# Mutating a minibinder against a Polyporales acyl-CoA N-acyltransferase

Target sequence: MTDPNFYIESPRLYLSYFQPALDTHCDFLVELWNSPEFIRDATGGAGTSIKDREAARTRLATFAAAHERNGYGIFLVSLKPADAAPADADADVPFQEKLARAKLIGTVSLLRGTSPTAYKAPDLGFAILPEEMRKGYAREAAQTLLAWAKRERGVDVALGFTGPKNAGSNGLFRSLGFQDCGVHTLVEFGGDEAAVWVSPGAHTDLSVYGI

Starting binder, 71 residues: MKEIIEELKGIKDPKKRRERIAELFKEIAENGTSMKAYDVFAAALKKHLGLTDKEILEIEKMAVELIEASN

The site on this acyltransferase included a charged helical face (E54 to R69), a hydrophobic patch (W33, F38, I74, L111) and loops around S49, R112 to S115 and F189. All structures and outcomes here were computed, and none was measured. Each step changed the running best, initially the starting binder, and was compared with it.

## Step 1: E60->N

Binder E60, in helix 4, formed a salt bridge with target R59. The mutation produced a large predicted loss. Asparagine only grazed target T58, and neighboring contacts loosened, probably because a shorter, neutral side chain could not hold the arginine.

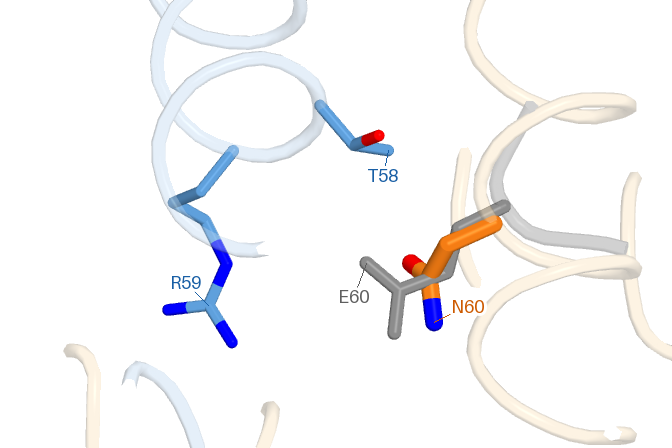
E60->N near target T58 and R59, with the old side chain gray, the new one orange and target residues blue. These views use one predicted model apiece and draw its polar contacts as dashes; a bond that most other predictions lack is treated as absent in the text.

## Step 2: M35->P

Binder M35, in the loop before helix 3, lay against target W33 and F38. Predicted binding was essentially unchanged. Proline touched both rings too, suggesting that a compact nonpolar residue could serve here. M35 stayed.

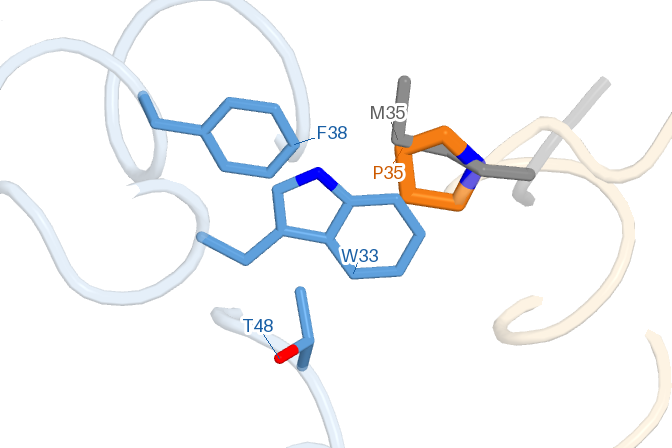
M35->P beside target W33, F38 and T48.

## Step 3: E30->K

Binder E30, in helix 2, met target R69 through packing, a salt bridge and a backbone hydrogen bond. The lysine variant was a much poorer predicted binder. Only the hydrogen bond survived, and the reversed charge was presumably unwelcome beside arginine.

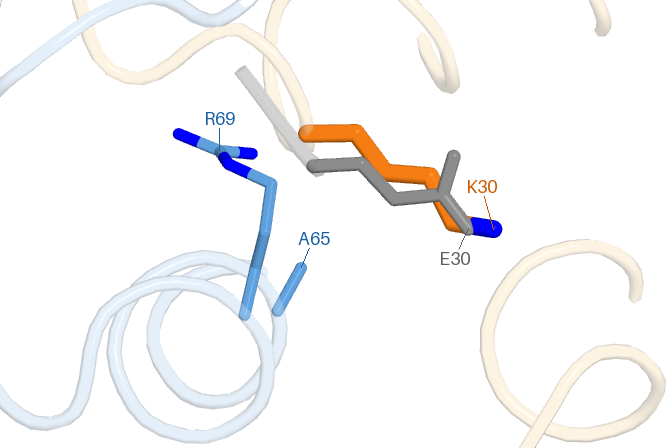
E30->K with target A65 and R69.

## Step 4: D39->Y

Binder D39, in helix 3, hydrogen-bonded to target S49 and paired with target R59. The predicted effect was strongly negative. Tyrosine reached target W33, F38, T43 and T48, but this packing apparently could not replace the polar bonds it gave up.

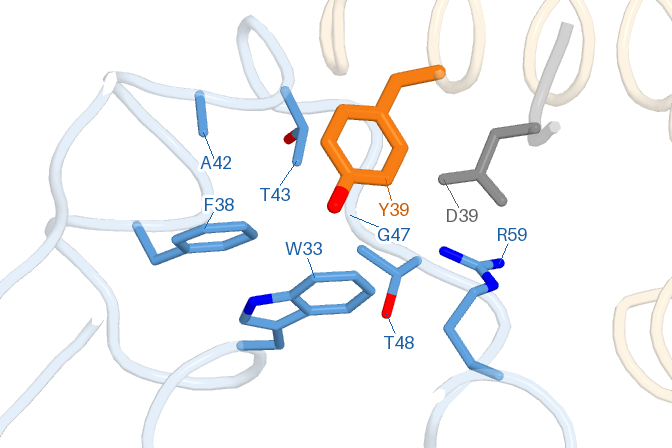
D39->Y among target W33, F38, T43, T48 and R59.

## Step 5: E60->Y

Tyrosine replaced the binder glutamate that paired with target R59. This variant was expected to be a far weaker binder. No reliable pose emerged, but the failure of both neutral replacements suggested that the charge mattered in this design.

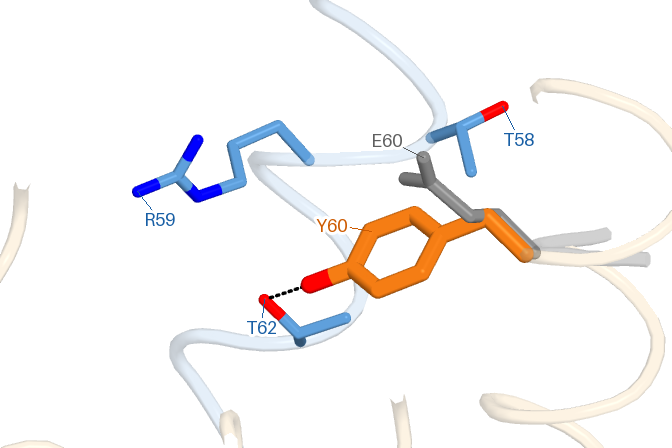
E60->Y near target T58, R59 and T62.

## Step 6: L57->A

Binder L57, in helix 4, rested against target E54 and T58. Trimming it was computed to be highly unfavorable. The binder could not be placed with confidence; a methyl group may have been too small to cover this stretch of helix.

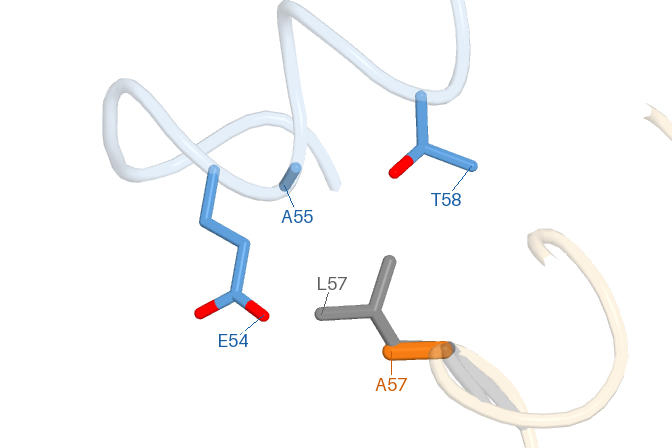
L57->A laid onto the earlier design's pose, with target E54, A55 and T58.

## Step 7: N31->L and G32->M

Binder N31, ending helix 2, hydrogen-bonded to target G113 and T114, while the backbone of binder G32 bonded to that of target R112. Together the mutations brought a large predicted loss. The pose was uncertain, and lost hydrogen bonding or added bulk could each have been responsible.

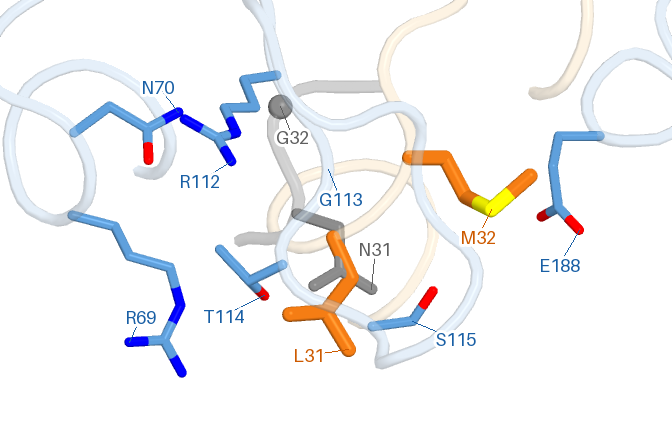
N31->L and G32->M by target R112, G113, T114 and S115.

## Step 8: K36->R

Binder K36, in helix 3, made a salt bridge with target D192. The predicted effect was neutral. Arginine formed the same bridge, so the two bases seemed interchangeable, and K36 stayed.

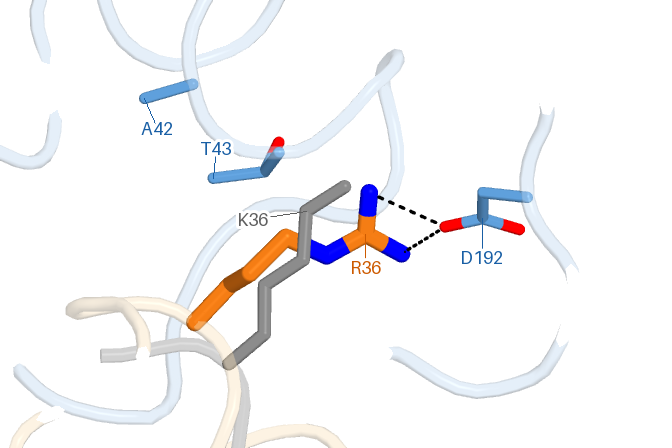
K36->R with target A42, T43 and D192.

## Step 9: E30->V

Valine took the place of the binder glutamate paired with target R69. The result was a poorer predicted binder. Valine only brushed target A65 and R69, likely lacking both the reach and the charge to engage the arginine.

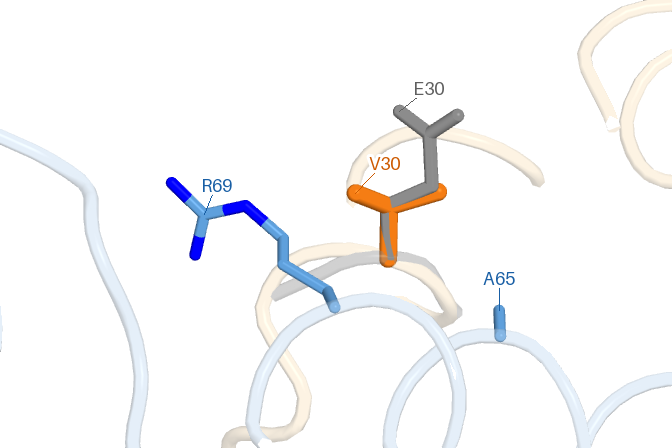
E30->V next to target A65 and R69.

## Step 10: Y38->D

Binder Y38, in helix 3, lay across target R59 and T62. Aspartate was computed to be very unfavorable. It gained a salt bridge with R59 but no longer reached T62, suggesting that the ring's broad surface was worth more than another charge pair.

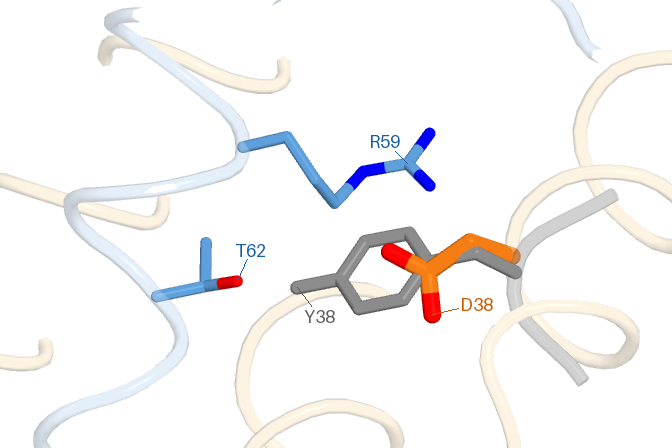
Y38->D facing target R59 and T62.

## Step 11: A29->G and E30->D

In helix 2, binder A29 lightly touched target T62, A65 and A66, and binder E30 paired with target R69. The double mutant was expected to bind far more weakly. It had no dependable pose. Glycine may have destabilized the helix, though this step could not separate the two mutations.

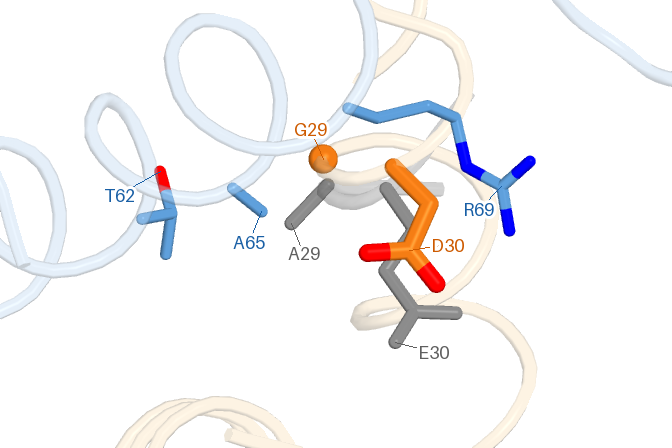
A29->G and E30->D near target T62, A65 and R69.

## Step 12: E30->R

The binder's acidic partner for target R69 became an arginine. The predicted effect was negative. Two positive charges now sat close together, so repulsion was a likely cause. The contacts did not explain why lysine had fared worse still.

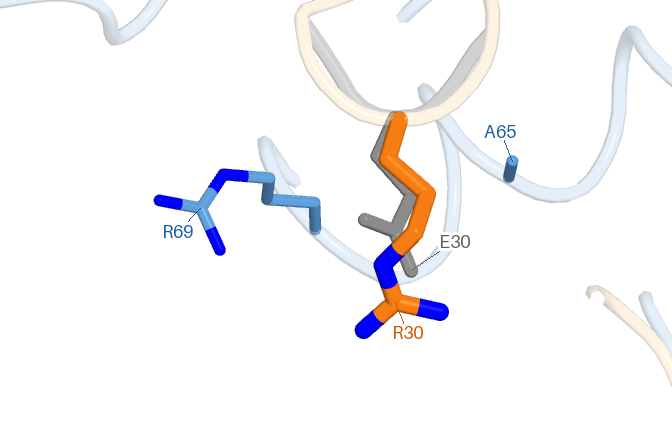
E30->R alongside target A65 and R69.

## Step 13: L57->K

Lysine replaced the binder leucine covering target E54 and T58. A large predicted loss followed. Despite the acids nearby, lysine merely skimmed target D52, and the salt bridge from binder E30 to target R69 also disappeared. As with alanine, losing leucine's nonpolar bulk probably hurt.

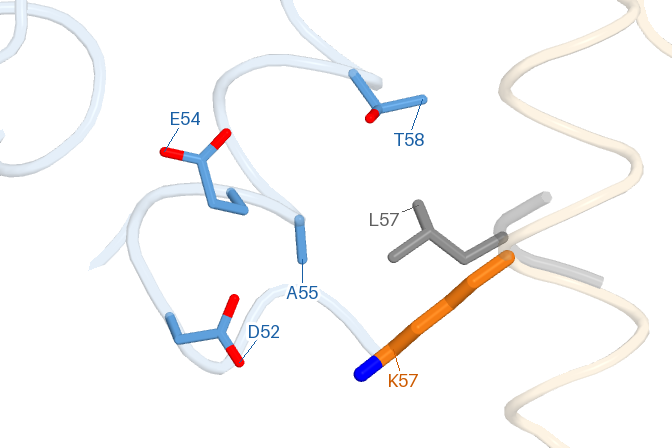
L57->K among target D52, E54, A55 and T58.

## Step 14: K36->M

Binder K36, still bridged to target D192, became methionine. This was a better predicted binder and became the running best. M36 gave up the bridge and settled against target W33 and F38. Covering those aromatics plausibly paid more than an ion pair that had to compete with water.

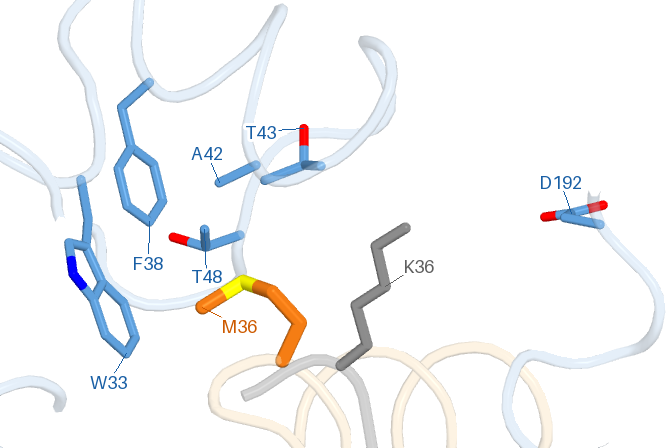
K36->M with target W33, F38, T43 and D192.

## Step 15: G32->A and M35->I

In the binder loop, G32 had its backbone hydrogen bond to target R112, and M35 now touched target W33 and I74. The pair gave a predicted gain and was carried forward. A32 lost that bond and only grazed target L111 and R112, while I35 added target F38 and binder M36 reached target T43. Fuller hydrophobic packing may explain the gain, but neither mutation was tested alone.

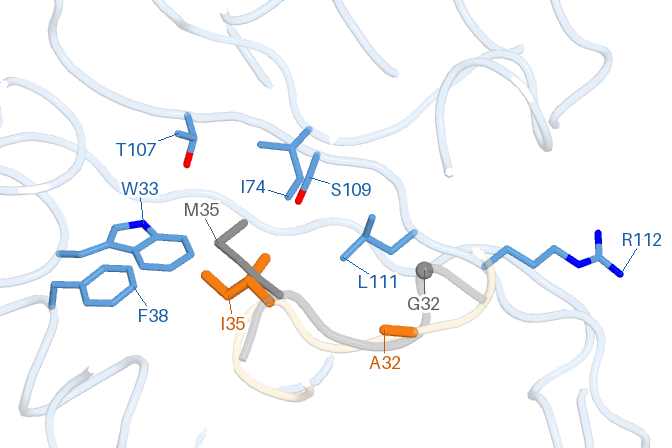
G32->A and M35->I near target W33, F38, I74, L111 and R112.

## Step 16: E30->D and I67->L

By now binder E30 simply leaned on target R69, while binder I67, in helix 4, touched target T62 and A65. Predicted binding hardly moved, and neither mutation was kept. D30 made a salt bridge and a backbone hydrogen bond with R69, whereas L67 lost A65. The effects may have canceled, or both may have been small.

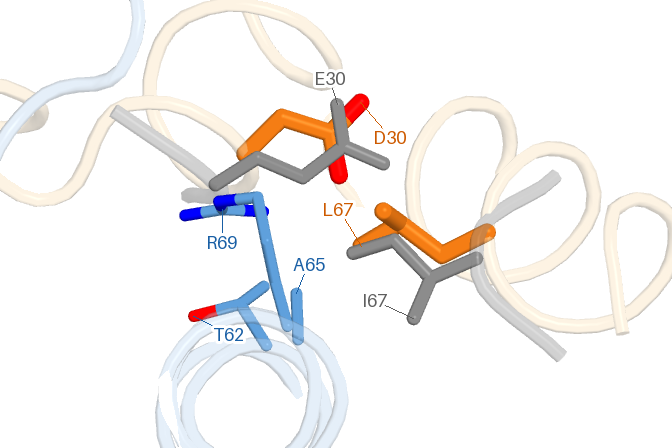
E30->D and I67->L with target T62, A65 and R69.

## Step 17: S34->P

Binder loop residue S34 had only a glancing contact with target L111. Proline was computed to be favorable and joined the running best. P34 sat against target F189 and binder A32 closed onto L111, although binder E60 lost its bridge to target R59. Proline probably helped by stiffening the loop and offering the aromatic ring a nonpolar face.

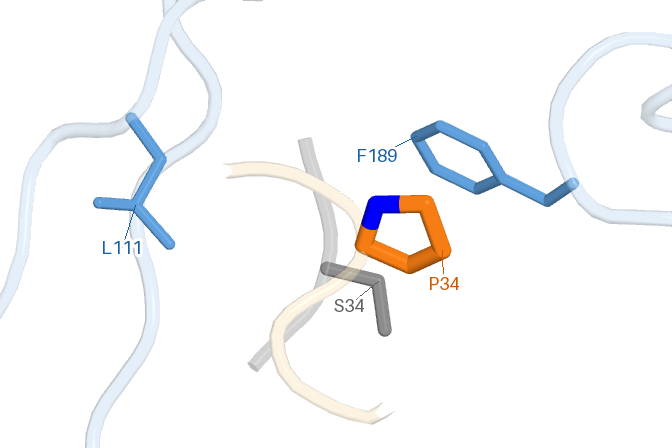
S34->P beside target L111 and F189.

## Step 18: A32->V

Binder A32, nestled against target L111, was enlarged to valine. The variant was expected to be a weaker binder, so alanine stayed. V32 hardly met L111, and binder T33 lost its packing with target L111 and R112. The branched side chain likely pushed the loop out of place.

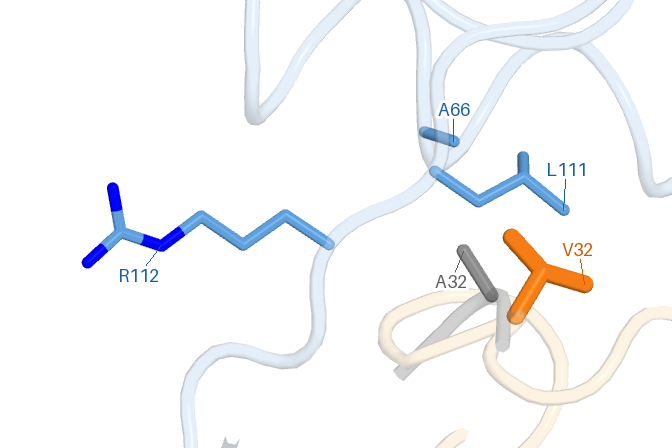
A32->V near target A66, L111 and R112.

## The best design

The design from step 17 was best overall, carrying G32->A, S34->P, M35->I and K36->M. It was a far better predicted binder than the start, with a confidently modelled interface.

Final sequence: MKEIIEELKGIKDPKKRRERIAELFKEIAENATPIMAYDVFAAALKKHLGLTDKEILEIEKMAVELIEASN

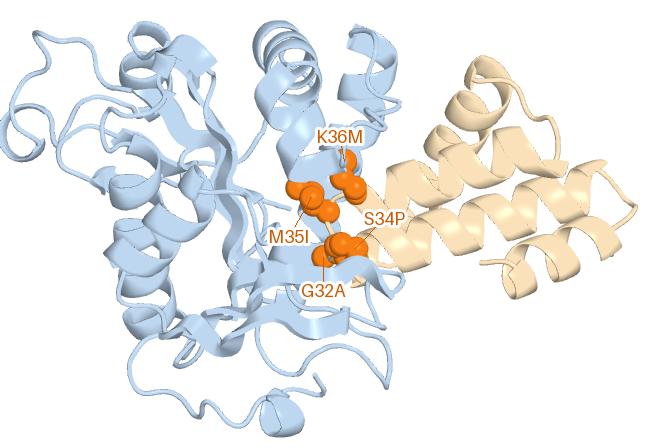
The final complex, with the target pale blue, the binder pale orange and side chains that differ from the start as orange spheres.

## What this target wants

The predictions favored nonpolar side chains in and just after the binder loop: a small alanine at 32 against target L111, proline at 34 against F189, and isoleucine at 35 with methionine at 36 over the patch formed by target W33, F38 and I74.

Around these, the best design kept polar anchors: binder N31 bonded to target T114 and S115, binder T33 to target D123, and binder D39 to target S49 and R59. On the target's helical face, the predictions favored the binder's aromatic Y38 over R59 and T62, and its L57 over E54 and T58. They also favored acids at binder positions 30 and 60, although those salt bridges were absent from the final model.

The changes to avoid, by these predictions, were a positive charge or valine at binder position 30, extra bulk at 32, trading the ring at 38 for an acid or the acid at 39 for a ring, a small or charged residue at 57, and neutralizing 60.